The starting design is an 81-residue minibinder that lays two helices against a helical face of its target, a DUF4760 domain-containing protein.

Target sequence: MSWDSVSYWIEHHPGLASWVQAVGSIAAIMAAIWIASRDSRMRRIAEAESEKNAVIRAEAVVKEAALRVRLAIDVHEGLTPPQKEMISTGLNQSLQHLTEVISSNGVKSVVYTQLFLTRVAVEDVALLVSAITPEDSWSEYSLQSVQKRLDGIESAHSALVAMH

Starting binder sequence: MRYRRMSIVDIIILKAMFKLRKVRRKFFKKGNIEAADSLTDFFQKLMKAIFEVEDEDEQEKAAKKAYREFDKKIKELEKKR

A model of the two together, with the target as the first chain:
Amino acid sequence: MSWDSVSYWIEHHPGLASWVQAVGSIAAIMAAIWIASRDSRMRRIAEAESEKNAVIRAEAVVKEAALRVRLAIDVHEGLTPPQKEMISTGLNQSLQHLTEVISSNGVKSVVYTQLFLTRVAVEDVALLVSAITPEDSWSEYSLQSVQKRLDGIESAHSALVAMH
Amino acid sequence: MRYRRMSIVDIIILKAMFKLRKVRRKFFKKGNIEAADSLTDFFQKLMKAIFEVEDEDEQEKAAKKAYREFDKKIKELEKKR
Repeated sequence: MSWDSVSYWIEHHPGLASWVQAVGSIAAIMAAIWIASRDSRMRRIAEAESEKNAVIRAEAVVKEAALRVRLAIDVHEGLTPPQKEMISTGLNQSLQHLTEVISSNGVKSVVYTQLFLTRVAVEDVALLVSAITPEDSWSEYSLQSVQKRLDGIESAHSALVAMH
Repeated sequence: MRYRRMSIVDIIILKAMFKLRKVRRKFFKKGNIEAADSLTDFFQKLMKAIFEVEDEDEQEKAAKKAYREFDKKIKELEKKR
């Protein structure tokens, strides 16, 4: 549309010229609002996505930790040296994953708390498993201690699920 | 992937976790599973207290105080056995 065509159209439609001016002013205002909102919204969206991803990752590693500790409880009787090594390896892998998520971006204080509490519990179980001789059954107190740590991990998992 | 910057509170907690591991191994070697379990319970309570503090400067003070309380708890448990 050429400049001459626009001018001619406006001159021959006086009410339309007013309407075009009103739309133009509204568009300029909306563009200014959109530009200001976009910068602020984009930051909030990026921060929200990072925090959401951190909660998802935290839930996954805490669930992994619970499964690894549960496995140790399920096979505690007659633990063979290969089984002990498998359990210890799994617990140590879980500790690595927990540390990585604790260190990751987007982890808020409430998530951080659950991850650290879980990591302490998993390390506690890992140390206990490493101290048990393969020929020995777990004492009743050791089993109760590991169960208590598992209950704490499951509580942390529930707290993280509630944050979704 | 971006990693968060390590704070002074993080360093204090990591130092405490290394000490927790060392002391728990000592208790396990002596067969004192009860002392090890009690220490872990106490440490987890201290961690909850630290992370409930919202202000970063106050959280640092809380972490330093908690570390001193952790050391006192260790000495207390060592005297029992």

Every structure and binding outcome described here is a computed prediction, with nothing measured in the lab.

At one end of the interface, the binder's I13, M17, M47 and F51 gather around the target's F116, and its N-terminal loop reaches the target's S103 to N105. In the middle, binder arginines R21 and R24 pair with the target's acidic E123 and D124. At the far end, the binder's F28 and I33 cover a hydrophobic patch, while its D37 and D41 form salt bridges with the target's K148 and R149.

## Trial 1: T40S

T40S removes a methyl group from a binder threonine in helix 2 that hydrogen bonds to the target's D124 and rests against D124 and R149. I read the prediction as a loss for binding against the starting design, which we keep.

The variant cannot be placed reliably on the target. Serine retains the hydroxyl, so the methyl's packing may matter in these surroundings.

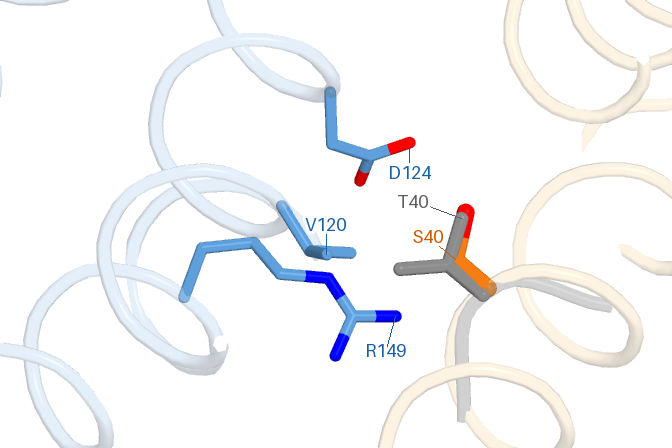
T40S laid onto the earlier design's pose near target V120, D124 and R149, with the old side chain gray, the new one orange and target residues blue. Only one of the repeated predictions is pictured each time, with dashes for its possible hydrogen bonds; a bond that most other predictions lack is treated as absent in the text.

## Trial 2: R24Q

The binder's R24, in helix 1, forms a salt bridge with the target's D124 and lies against L127. R24Q substitutes a shorter, neutral side chain. The predicted interaction gains a great deal of strength over the starting design, and R24Q is carried forward.

Q24 hydrogen bonds to D124, and the binder shifts. Its R21 picks up a salt bridge to D124 and a hydrogen bond to the target's V120 backbone, while its F43 reaches the target's F116. The smaller residue probably lets the helices settle better, so giving up a salt bridge can pay when neighbors benefit.

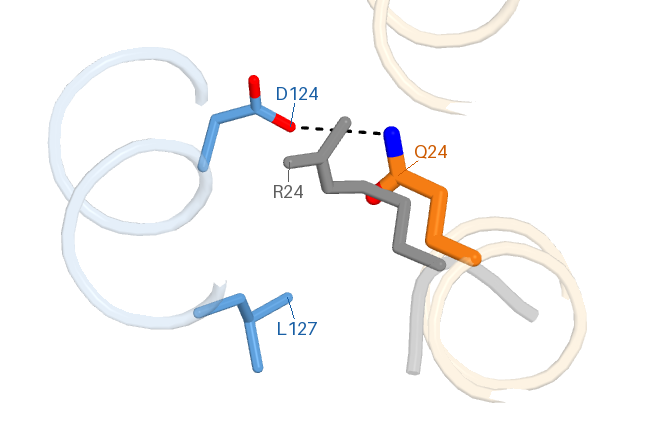
R24Q beside target D124 and L127.

## Trial 3: F28R/D37E

The binder's F28 covers the target's L127, L128 and A131. Its D37 pairs with the target's K148 and R149 and hydrogen bonds to S145, but sits near the like-charged D124. With F28R/D37E in place, the binder is predicted to fall far short of the best design so far.

No dependable binding arrangement emerges. Putting a charge on a hydrophobic patch is a plausible cause, though the longer acid at 37 could also contribute.

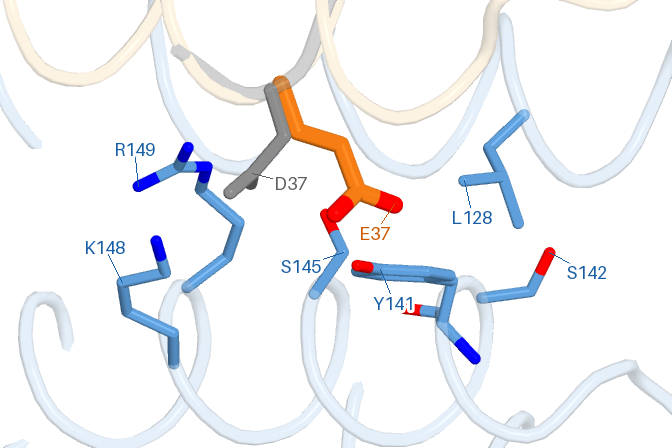
D37E laid onto the earlier pose near target Y141, S145, K148 and R149.

## Trial 4: Q24N/F51M

Q24N shortens the binder amide that hydrogen bonds to the target's D124, and F51M replaces the ring lying against the target's Y112, T113 and F116. As for this pair, the binder ends up with much worse predicted binding.

Its position becomes uncertain. Asparagine may not reach its partner, and flexible methionine may cover less surface than a ring, but we cannot separate these effects.

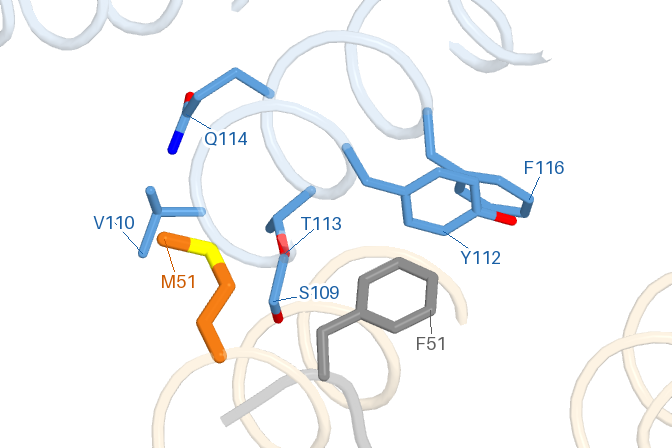
F51M laid onto the earlier pose near target Y112, T113 and F116.

## Trial 5: D37A/Q44K

D37A removes the binder acid paired with the target's K148 and R149. Q44K replaces a glutamine that touches the target's L117 and V120 and hydrogen bonds to the L117 backbone. The modelled complex is likely far looser than with the best design so far.

The prediction settles on no clear placement. Alanine may leave a gap with nothing to offset the lost contacts, while lysine brings charge to a largely hydrophobic spot.

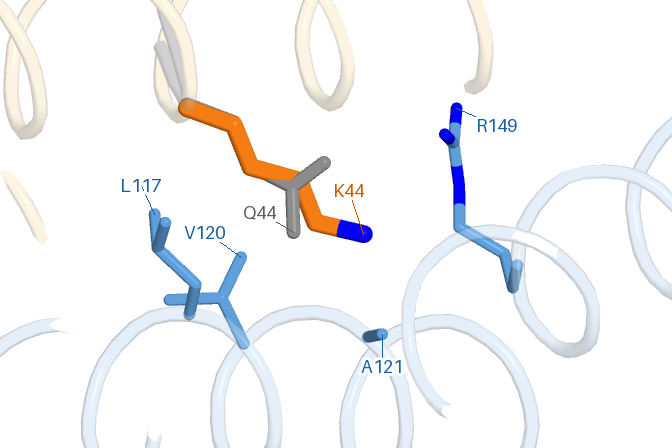
Q44K laid onto the earlier pose near target L117, V120 and R149.

## Trial 6: I33L/D41F

The binder's I33 leans on the target's Y141, and its D41 forms salt bridges with the target's K148 and R149. The way I see it, I33L/D41F is a large predicted loss for binding.

There is no trustworthy model of the new contacts. Phenylalanine cannot supply the salt bridges, but the reshaped side chain at 33 is also a suspect.

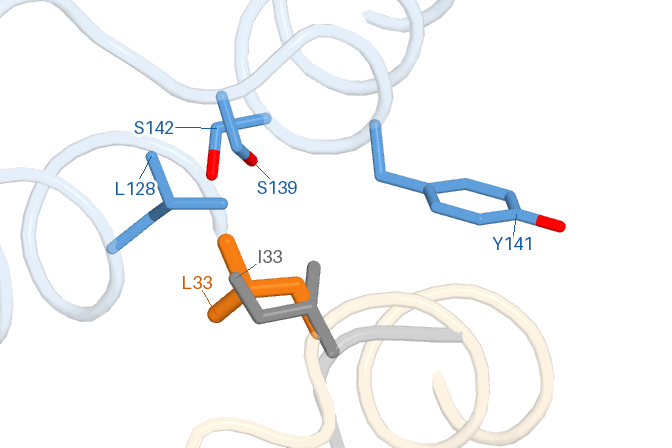
I33L laid onto the earlier pose near target L128 and Y141.

## Trial 7: R21I/M47F

The binder's R21 pairs with the target's E123 and D124, touches L127 and hydrogen bonds to the V120 backbone. Its M47 contacts the target's F116. The computed interaction of the R21I/M47F variant loses much strength against the best design so far.

The binder finds no well-defined seat. Isoleucine offers none of arginine's polar interactions, and a rigid ring at 47 might crowd F116; either could be responsible.

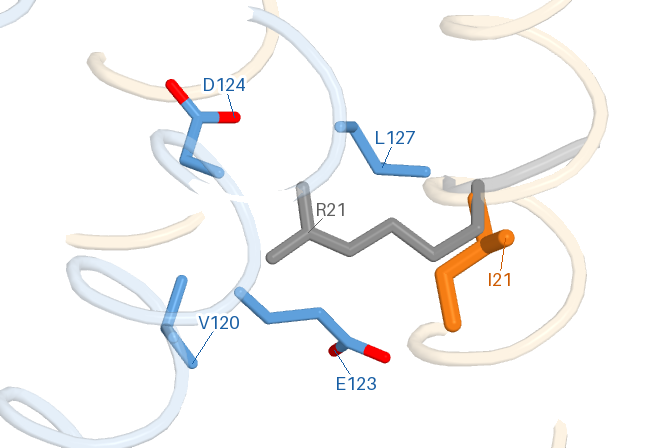
R21I laid onto the earlier pose near target V120, E123, D124 and L127.

## Trial 8: I13L

The binder's I13 sits in helix 1 against the target's F116. I13L keeps its size but moves the branch farther from the backbone. With leucine in place, the binder is expected to underperform the best design so far by a wide margin.

Its placement is unresolved, so contacts cannot explain the result. The position may prefer a side chain that branches close to the backbone.

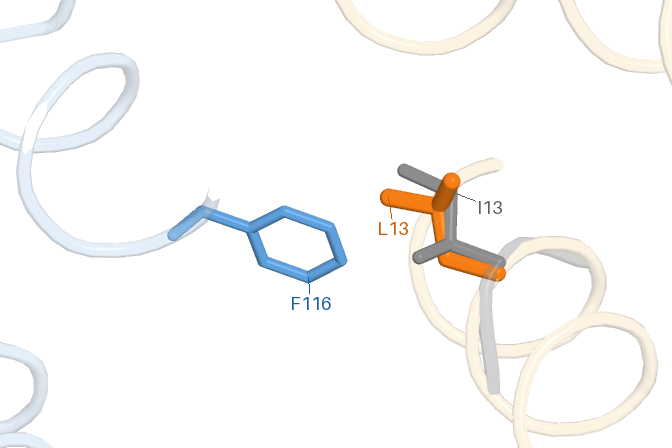
I13L laid onto the earlier pose beside target F116.

## Trial 9: I33L

I33L now appears alone, changing the helix 2 residue that rests on the target's Y141. Here the binder ends up binding much worse in the prediction.

L33 still touches Y141, but the binder adopts a different pose, and that retained contact does not explain the loss. Since I33L is costly by itself, trial 6 tells us little about D41F.

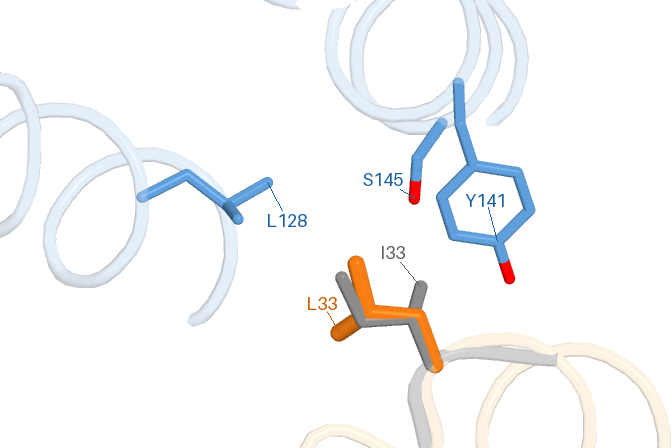
I33L near target L128, Y141 and S145, with the old binder laid onto the new pose.

## Trial 10: D37T/D41Y

D37T/D41Y replaces both binder aspartates that face the target's K148 and R149. The resulting complex is predicted to be much looser than with the best design so far.

No convincing docked structure results. Removing both acids probably leaves these basic residues without a countercharge, although the fit of threonine or tyrosine could also matter.

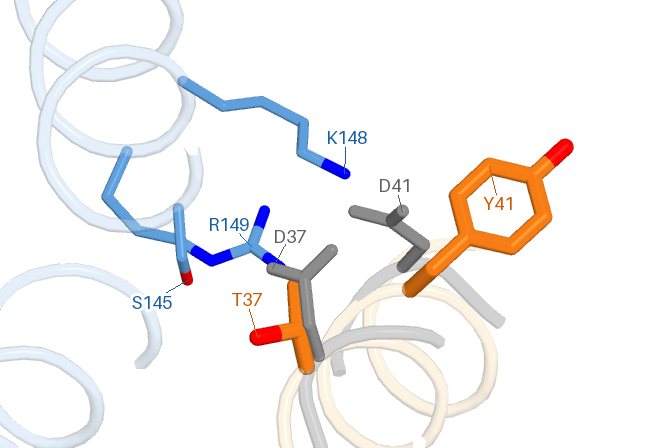
D37T and D41Y laid onto the earlier pose near target S145, K148 and R149.

## Trial 11: R21L/Q24L

R21L/Q24L puts leucines in place of the binder arginine that pairs with the target's E123 and D124 and the glutamine that hydrogen bonds to D124. To my eye, the prediction shows a heavy loss for binding.

Where the variant sits is unclear. Leucine suits a helix, but covering carboxylates without offering hydrogen bonds is generally costly, and that is the likely trouble here.

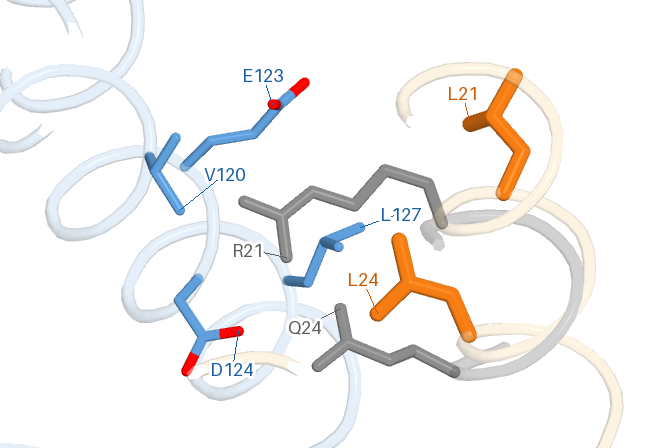
R21L and Q24L laid onto the earlier pose near target V120, E123, D124 and L127.

## Trial 12: F51L

F51L exchanges the binder ring that contacts the target's Y112, T113 and F116 for a smaller aliphatic side chain. The predicted interaction is far weaker than that of the best design so far.

The model cannot place this variant with confidence. Together with trial 4, this suggests that hydrophobicity alone is insufficient and that the broad aromatic face matters.

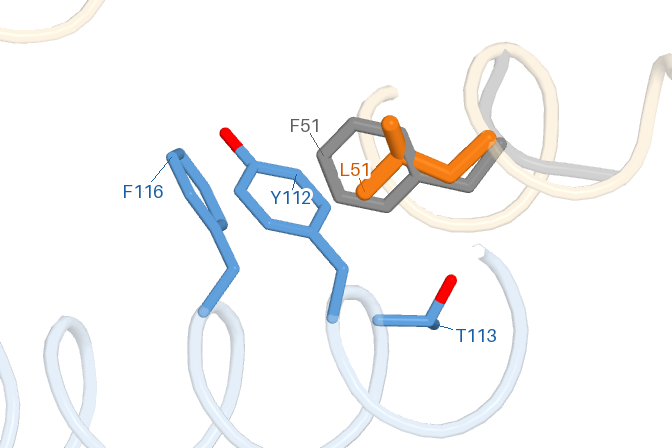
F51L laid onto the earlier pose near target Y112, T113 and F116.

## Trial 13: I13V/T40S

I13V/T40S trims a carbon from each of two binder residues: I13, against the target's F116, and T40, which hydrogen bonds to the target's D124 and touches R149. With both in place, the binder is predicted to outbind the best design so far, and both are carried forward.

V13 keeps its early branch and its F116 contact. S40 keeps the hydrogen bond but loses threonine's packing. The binder's D37 no longer sits close to D124, which may ease repulsion, although hydrogen bonds from its D37 backbone and Q44 disappear. T40S hurt in trial 1, so its effect may depend on R24Q or I13V, or valine may outweigh its cost. Neither mutation can be credited alone.

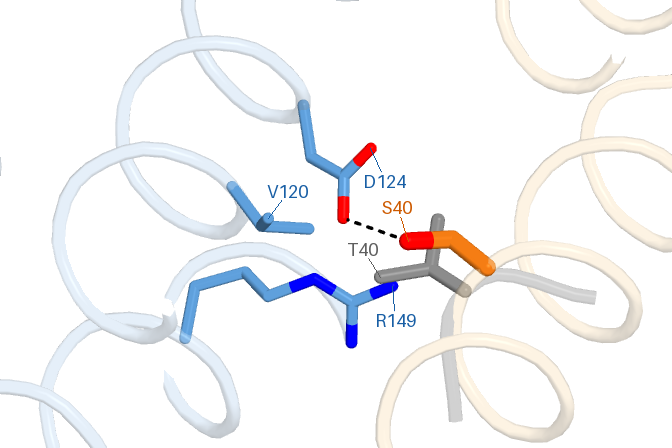
T40S near target V120, D124 and R149.

## Trial 14: V13I/R21L

V13I restores isoleucine against the target's F116, while R21L removes the binder's salt bridges to the target's E123 and D124. As for this combination, predicted binding ends up far worse.

The binder has no reliable placement. Isoleucine was tolerated in earlier designs, so I suspect the missing arginine more, though this trial does not isolate it.

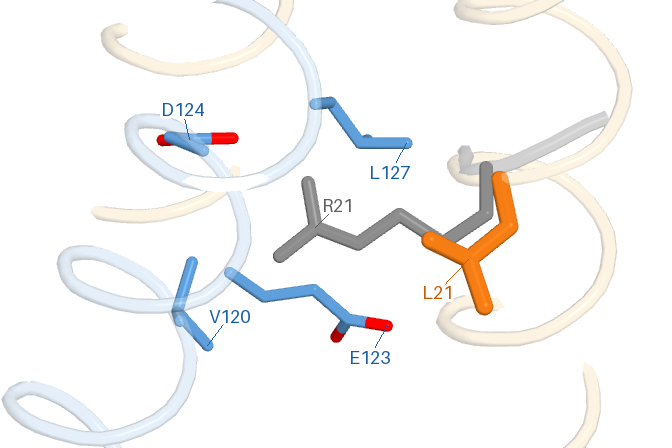
R21L laid onto the earlier pose near target V120, E123, D124 and L127.

## Trial 15: Q24E

The binder's Q24 hydrogen bonds to the target's D124. Q24E keeps nearly the same shape and adds a negative charge. The computed complex is likely much looser than with the best design so far.

E24 lies close to D124, and the hydrogen bond is gone. With shape barely changed, repulsion between the acids is the natural explanation.

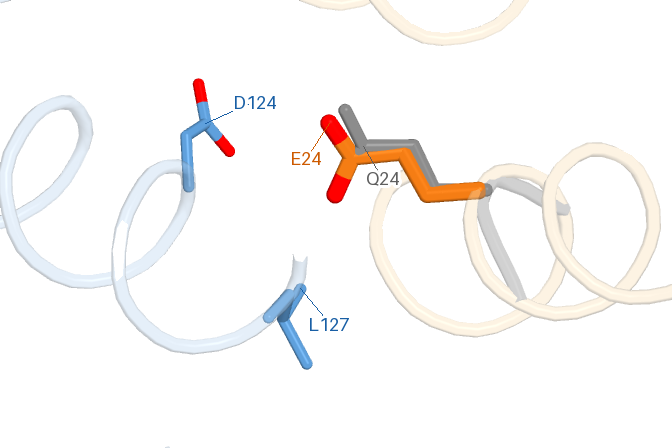
Q24E near target D124 and L127, with the old binder laid onto the new pose.

## Trial 16: R21Y

R21Y puts tyrosine where the binder's arginine engages the target's E123, D124, L127 and V120 backbone. I take the prediction as a large loss for binding.

No clear bound arrangement appears. Tyrosine can donate a hydrogen bond, but lacks arginine's charge and flexibility. The same need for a long, positive side chain would fit the isoleucine and leucine variants.

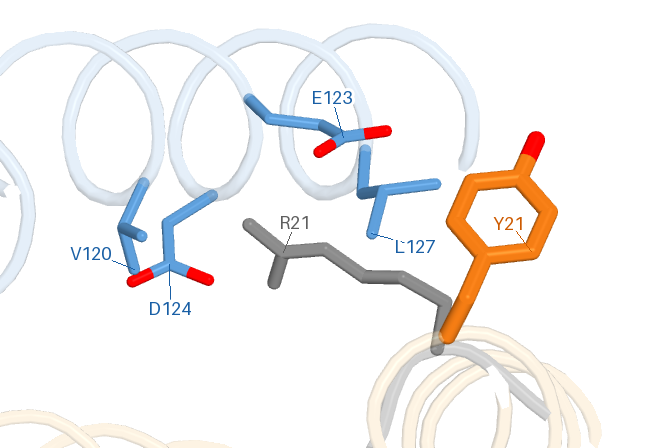
R21Y laid onto the earlier pose near target V120, E123, D124 and L127.

## Trial 17: D37F/Q44S

The binder's D37 now hydrogen bonds to the target's Y141 and S145 and pairs with K148 and R149, while its Q44 touches the target's L117 and V120. The modelled interaction of the D37F/Q44S variant gains strength over the best design so far, and both mutations are kept.

F37 nestles among the target's D124, L128, Y141, S145 and R149, with a backbone hydrogen bond to R149. S44 only grazes L117 and V120. The binder's Q24 gains contact with the target's L127 as R21 loses it, and its I33 reaches the target's L128.

The ring plausibly fills space that alanine, threonine and glutamate could not fill as well, while the binder's D41 maintains the salt bridges. All these substitutions came with a second mutation, however, so F37's own share is unknown.

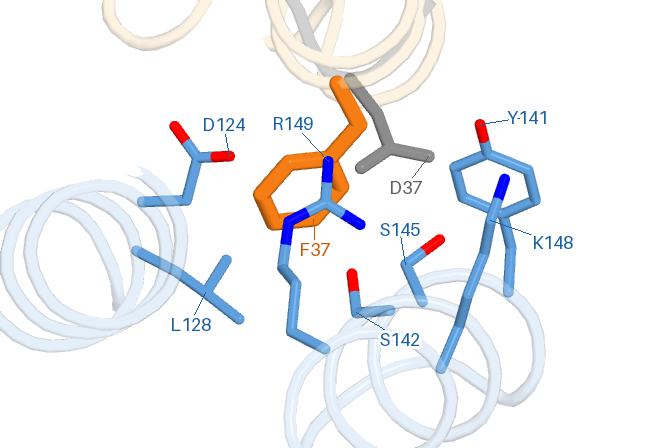
D37F among target D124, L128, Y141, S145, K148 and R149.

## What this target wants

The best design overall comes from trial 17 and carries I13V/R24Q/D37F/T40S/Q44S. Its interface is confidently modelled, and its predicted binding is far better than at the start.

Final binder sequence: MRYRRMSIVDIIVLKAMFKLRKVQRKFFKKGNIEAAFSLSDFFSKLMKAIFEVEDEDEQEKAAKKAYREFDKKIKELEKKR

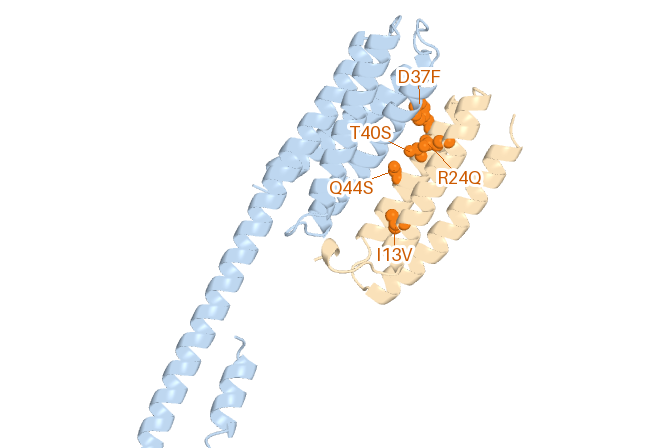
The whole final complex, with the target pale blue, the binder pale orange and side chains that differ from the start as orange spheres.

The predictions favor two hydrophobic anchors with a polar center. Around the target's F116, they favor an aromatic ring at binder position 51 and a residue branched near the backbone at 13, supported by M17, F43 and M47. Over the target's L127, L128 and Y141, the favored design uses F28, I33 and F37, with a small serine at 44 back near the target's L117; the evidence for positions 28, 37 and 44 comes from paired mutations.

Facing the target's E123 and D124, the predictions favor arginine at binder position 21, neutral glutamine at 24 and a hydroxyl at 40. They also favor keeping an acid at 41 opposite the target's K148 and R149, though that position was never changed alone.

They disfavor an acid at 24, an uncharged residue at 21, removing both acids at 37 and 41, and leucine at 13, 33 or 51, however conservative that swap looks.